Client: My target is a YdhG-like domain-containing protein from the Bacteroidota/Chlorobiota group: MAGLATKETERSVQDYIASLENNSKQADSQEILKLMKEVTGYEPKVWGNDKVPNFLIGFGKYKYHRKGSKEEFEWFNVGFAPRKSKLTVYLTFDINEEKKLLDKLGKCKWGKGCLYINKLSDINLPVLKQLVVKSKNAKWH

My starting design is a 67-residue minibinder: QRFLERTARMMERLGLTDPEAAAAIYDYAAALVDPDIPADERRVAEELVRRLYGDAVVEAVRRAVAQ

Co-folded model of the target and the binder:
């Protein structure tokens, strides 16, 4: 059975952040929300699916097709999610393209399009802003 | 960190190159290795991957992480 794709919703971003158990994560979430809104000029939106109604908070929207499919999907230009153990940032480019920025970013782990951050105080925010700028202008291919 | 690299290689081999795959699968892989993530949150991440990509992908993530 094919699953439903994650989509932009009308669910409340502030309710999502307010539902977090930890005040420190709420504060970090508000800070990164402000950073991403300021850098991108987009209003934040909750993205979700049947399984995870509050999956993440995304900025911007574009449409794409998956290889071998005529079905149209949508995704955000940049986003984040406050997980219980990490604050996760979702970028729409291969962040290994920016090794020099990653070397200056501070304490975090990363995958191809994701940053895993313990707390924002570990992060060089000007460097994070540069990654957000690149992501707002990118589309995942 | 090594598990994320193995997960990325597994995704490339399987042609899972879209941004939703990256978000869902990396979340699940991270949940598998982090003892601080509650079992219910890990289970949700697993079921999201299963719903989107099927049982074979769930097992592939588990193998990539376990190495």

How does it sit?

Consultant: Every structure and binding effect here is predicted, not measured in a laboratory. The binder's second helix lies across the target's strands, with Pro19, Glu20 and Ala23 against target Trp75. Glu20 also touches target Ala5, hydrogen-bonds to Thr6 and forms a salt bridge with Arg66. On the third helix, Glu41 meets target Lys84, while Leu48 rests on target Val52 and Phe55.

Client: For the first round, I'm planning leucine in place of Glu20. What happens to binding?

Consultant: Predicted binding decreases. Leucine keeps target Thr6 and Trp75 as neighbours and reaches Leu4 and Phe55, but that packing apparently cannot replace the hydrogen bonds and salt bridge.

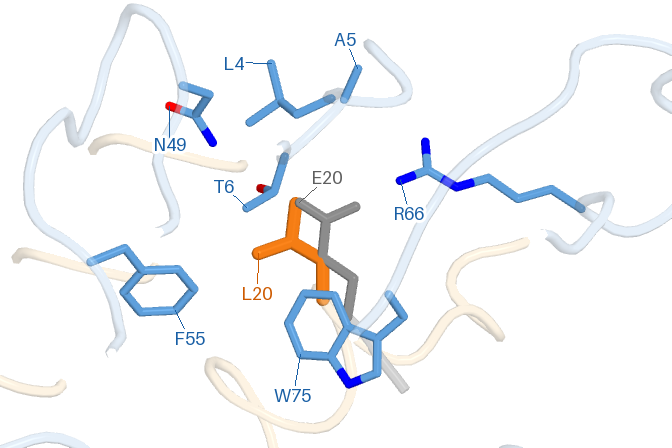
Leucine (orange) in place of Glu20 (gray), with target residues in blue, including Thr6, Arg66 and Trp75. These views use one predicted model apiece and draw its polar contacts as dashes; only those that persist from model to model count as bonds in the text.

Client: Give me a call on leucine in place of Asp27 with asparagine in place of Arg51: keep, cut, or indifferent?

Consultant: Indifferent; modelled binding is flat, so the start stays. On the second helix, leucine trades a salt bridge to target Arg83 and a hydrogen bond to Tyr90 for packing against Arg83. On the third, asparagine loses a salt bridge to target Asp50 but meets Gly3 and Lys51. Gains and losses may cancel.

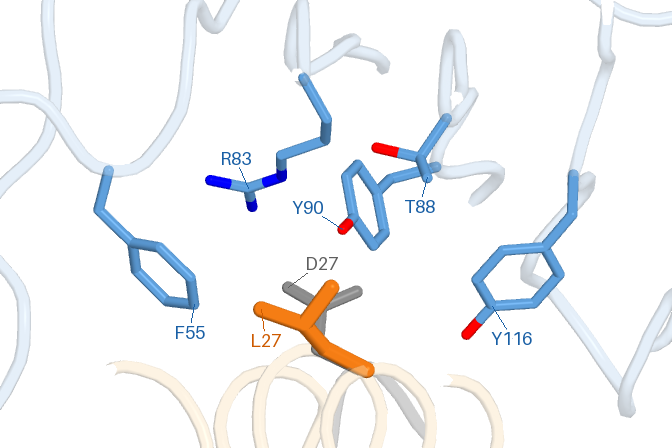
Leucine in place of Asp27, near target Arg83 and Tyr90.

Client: Would methionine in place of Asp34 with isoleucine in place of Glu41 bind less well than the running best?

Consultant: Yes, less well, by prediction. Methionine reaches from a loop to target Lys109 and Tyr116, and isoleucine still touches target Lys84. Losing negative charge near these lysines may hurt, but neither mutation is isolated.

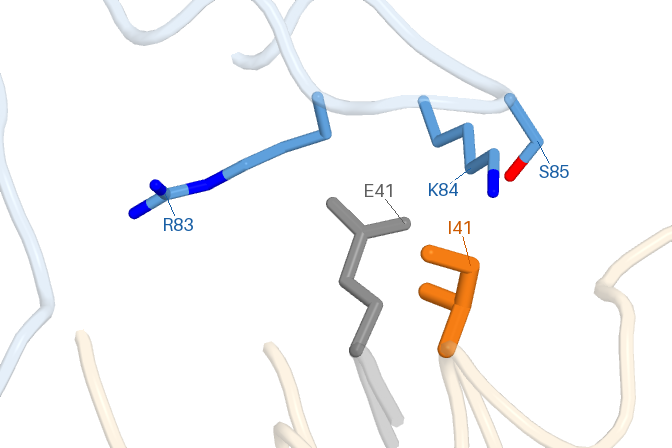
Isoleucine in place of Glu41, near target Arg83 and Lys84.

Client: Would leucine in place of Arg6 with glutamate in place of Leu48 be expected to raise or lower binding?

Consultant: Lower it sharply, most likely. No reliable bound arrangement emerges. Arg6, on the first helix, has no lasting contact to lose, so I suspect the charge placed against hydrophobic target Val52 and Phe55.

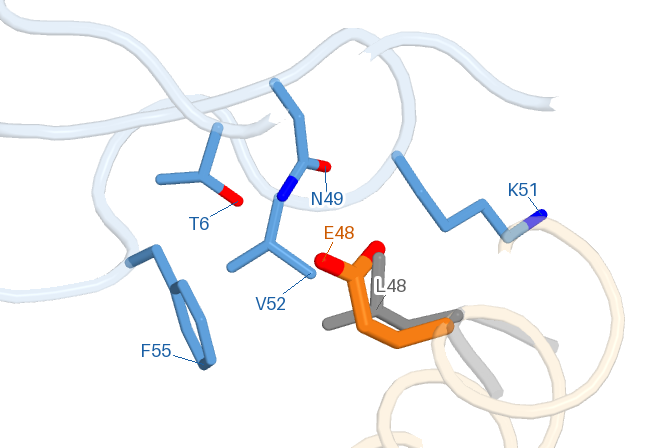
Glutamate in place of Leu48, overlaid on the earlier pose near target Val52 and Phe55.

Client: Does methionine in place of Glu20 weaken or strengthen binding?

Consultant: It weakens predicted binding. Methionine retains only target Trp75, and binder Asp18 stops packing against target Arg66. Length without charge seems insufficient.

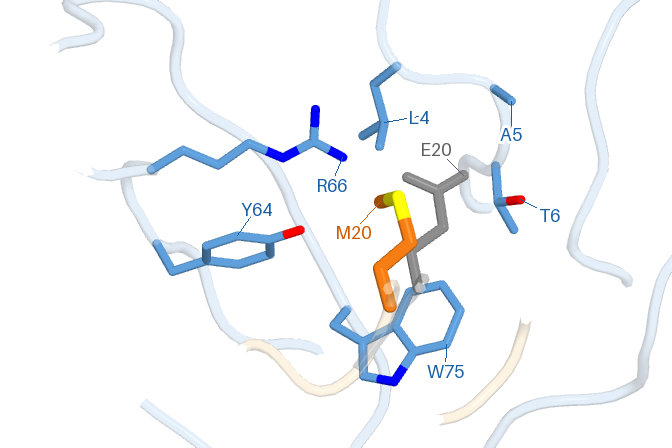
Methionine in place of Glu20, near target Arg66 and Trp75.

Client: Could leucine in place of Glu20 with glutamine in place of Glu41 cost some grip?

Consultant: Yes, the modelled grip loosens greatly, and the binder's placement becomes uncertain. The leucine alone does less harm, suggesting that Glu41's charge matters beside target Lys84.

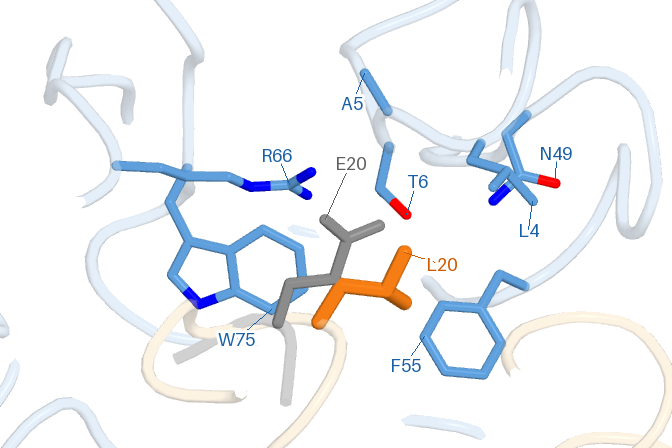
Leucine in place of Glu20, near target Thr6 and Trp75.

Client: Suppose I put aspartate in place of Glu20. What happens?

Consultant: Computed binding decreases. Aspartate preserves the bonds to target Thr6 and Arg66 but loses touch with Ala5. It is one carbon shorter, so reach probably matters alongside charge.

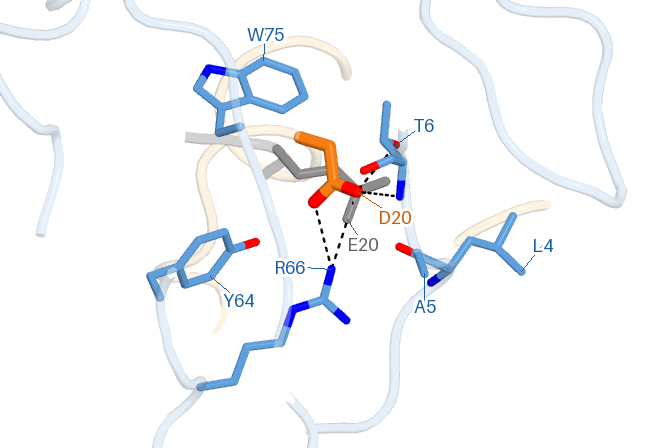
Aspartate in place of Glu20, near target Ala5, Thr6 and Arg66.

Client: Isoleucine in place of Glu20 with lysine in place of Glu41: keep, cut, or indifferent?

Consultant: Cut; predicted binding is far worse, with no dependable docking. Isoleucine cannot make Glu20's polar bonds, and lysine may repel target Lys84.

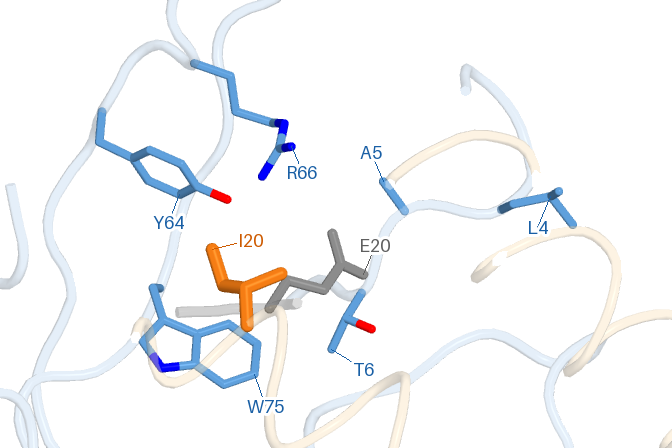
Isoleucine in place of Glu20, near target Thr6 and Arg66.

Client: Would glutamine in place of Leu52 bind less well than the running best?

Consultant: No, it is predicted to bind better, and becomes the running best. This third-helix leucine only grazes target Leu4, whereas glutamine's amide hydrogen-bonds to that residue's backbone, probably a better match for the loop. Binder Tyr26 also gains a backbone hydrogen bond to target Tyr116, and binder Glu41 reaches target Arg83.

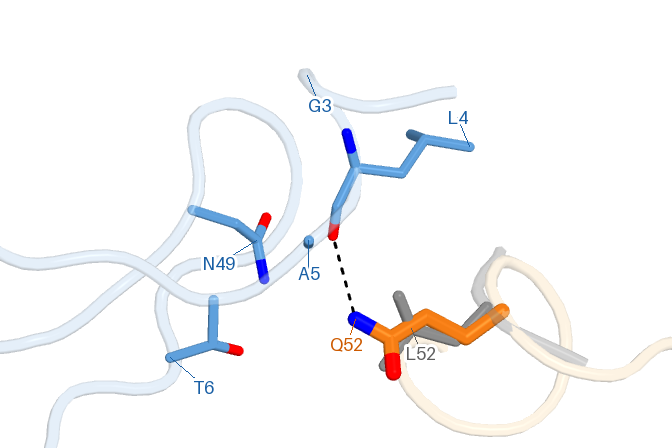
Glutamine in place of Leu52, near target Leu4.

Client: Should I expect glutamate in place of Arg51 to raise or lower binding?

Consultant: Lower it, the prediction says. Arginine now only brushes the target, while glutamate settles against target Leu4 and Lys51. These contacts don't explain the decline.

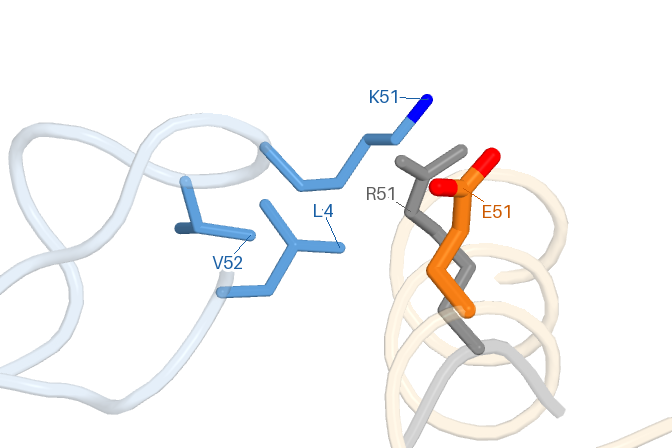
Glutamate in place of Arg51, near target Leu4 and Lys51.

Client: Does arginine in place of Glu41 with lysine in place of Tyr53 weaken or strengthen binding?

Consultant: It weakens modelled binding severely, leaving no trustworthy complex. Glu41 lies against target Arg83 and Lys84 and hydrogen-bonds to the latter's backbone, so arginine may be repelled. Binder Tyr53 only skims target Arg66, though its mutation could contribute.

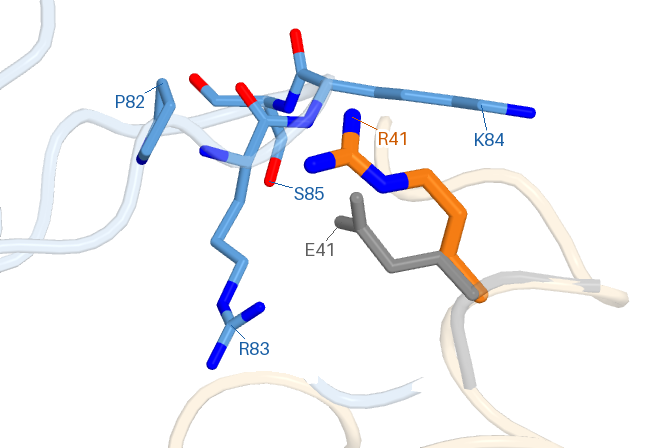
Arginine in place of Glu41, overlaid on the earlier pose near target Arg83 and Lys84.

Client: Could tyrosine in place of Glu41 cost some grip?

Consultant: Yes, the predicted grip loosens drastically, with no settled placement. This round isolates position 41: a bulky neutral ring seems a poor substitute for a carboxylate beside that positive target loop.

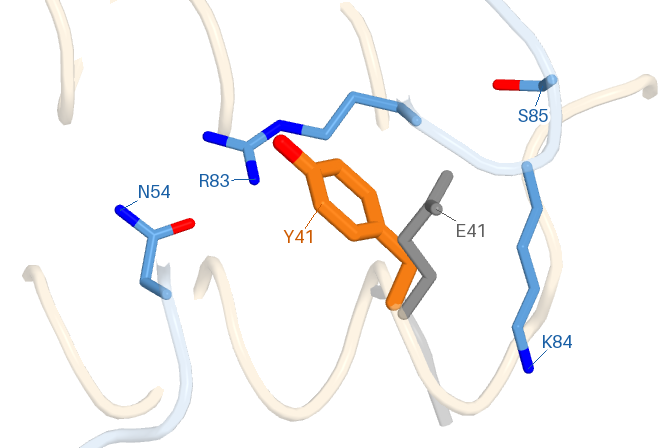
Tyrosine in place of Glu41, overlaid on the earlier pose near target Arg83 and Lys84.

Client: I'm planning glutamine in place of both Ala23 and Tyr26. What happens to binding?

Consultant: Predicted binding decreases, and the binder sits differently. On the second helix, alanine fits against target Trp75 and Tyr90, and tyrosine meets target Lys112 and Tyr116. Neither glutamine holds a contact, perhaps because flexible polar chains suit this aromatic surface poorly.

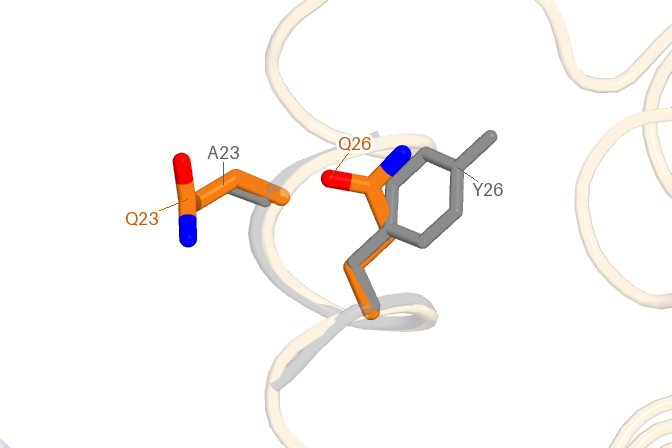
Glutamine in place of Ala23 and Tyr26, with the old binder overlaid on the new pose.

Client: Your call on valine in place of Ala30?

Consultant: Keep; computed binding improves, making this the running best. Both residues touch target Tyr116 from the second helix, but valine plausibly covers more of the ring. Binder Gln1 and Phe3 gain contacts with target Trp110 and Lys109 respectively, while the recently gained Tyr26 and Glu41 contacts lapse.

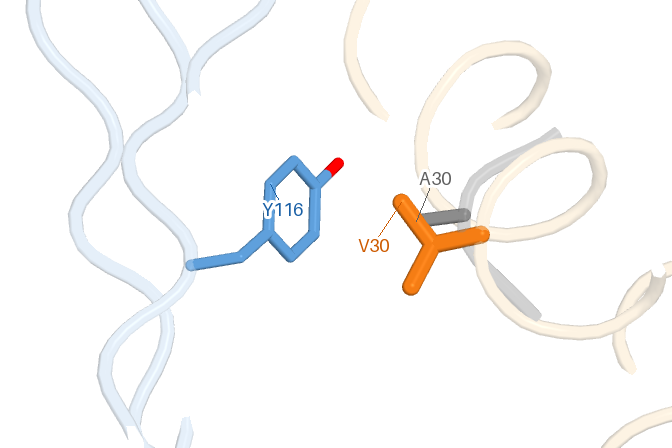
Valine in place of Ala30, near target Tyr116.

Client: Would tyrosine in place of Phe3 with glycine in place of Ala8 bind less well?

Consultant: No, it is expected to bind better, so both first-helix mutations join the running best. Tyrosine touches target Lys109 less than phenylalanine does, and position 8 has no stable contact either way. The contacts offer no explanation, and neither mutation can take sole credit.

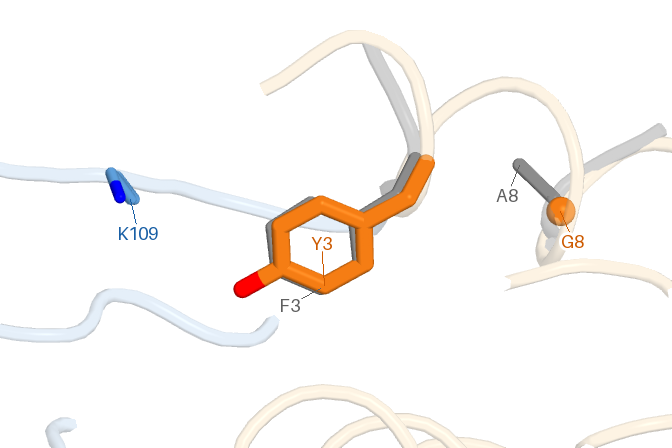
Tyrosine in place of Phe3 and glycine in place of Ala8, with target Lys109.

Client: Would tyrosine in place of Thr17 raise or lower binding?

Consultant: Neither; predicted binding is about unchanged, so threonine stays. This loop position hydrogen-bonds to target Trp140 through its backbone, which either residue can supply.

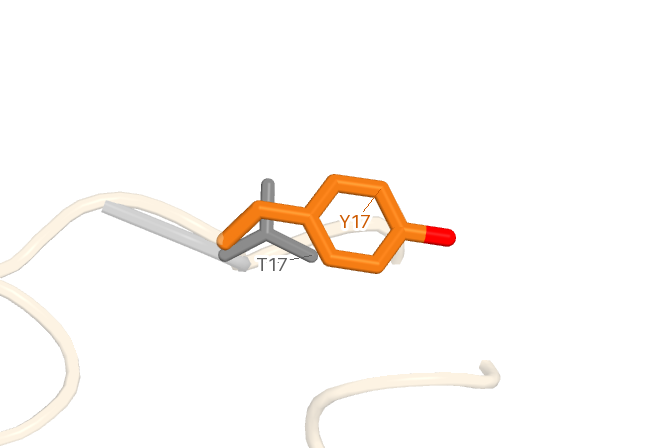
Tyrosine in place of Thr17.

Client: Does glutamate in place of Arg51 with leucine in place of Gln52 weaken or strengthen binding?

Consultant: Neither; modelled binding is steady, and the running best stands. Glutamate turns packing against target Lys51 into a salt bridge, while leucine swaps the hydrogen bond to target Leu4 for packing. These may offset each other, though both residues fare worse in earlier comparisons, so context seems to matter.

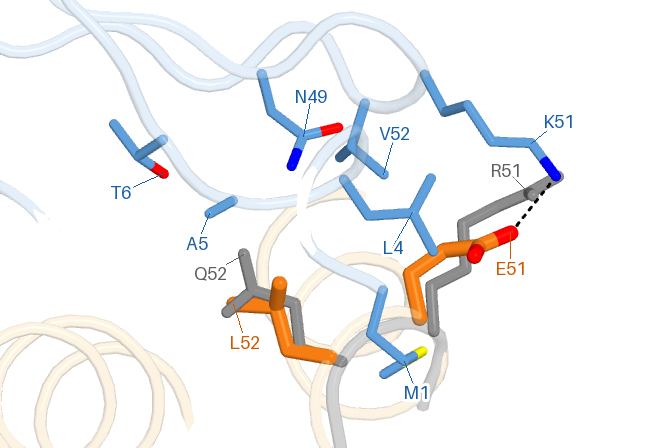
Glutamate in place of Arg51 and leucine in place of Gln52, near target Leu4 and Lys51.

Client: Could aspartate in place of Glu12 cost some grip?

Consultant: No, the predicted grip stays much as before, so glutamate remains. This first-helix position goes from no lasting contact to a salt bridge with target Lys112, which may add little when water competes.

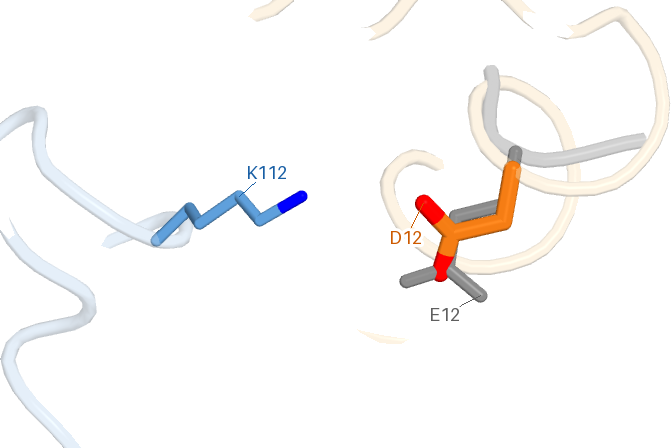
Aspartate in place of Glu12, near target Lys112.

Client: Which design is best overall?

Consultant: The one carrying Tyr3, Gly8, Val30 and Gln52, predicted to bind far better than the start, with a confidently modelled interface: QRYLERTGRMMERLGLTDPEAAAAIYDYAVALVDPDIPADERRVAEELVRRQYGDAVVEAVRRAVAQ

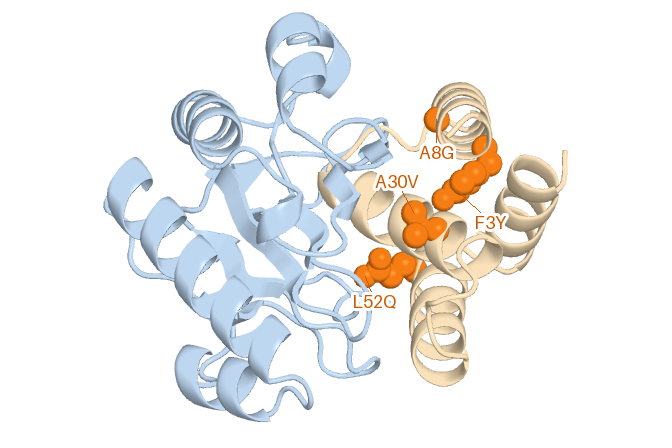
The final complex, with the target pale blue, the binder pale orange and the mutated side chains as orange spheres.

Client: What does this target want from a binder?

Consultant: The predictions favor glutamate at binder position 20, reaching target Thr6 and Arg66, and at 41, beside target Lys84. They favor valine at 30 against target Tyr116, and glutamine at 52 for the backbone of target Leu4. Binder Tyr3 and Gly8 are supported only as a pair. Small Ala23, aromatic Tyr26 and hydrophobic Leu48 look worth preserving in the binder, though that evidence also comes from paired mutations. Avoid hydrophobic or shorter side chains at 20 and neutral or positive ones at 41, and don't assume that an extra salt bridge will improve predicted binding.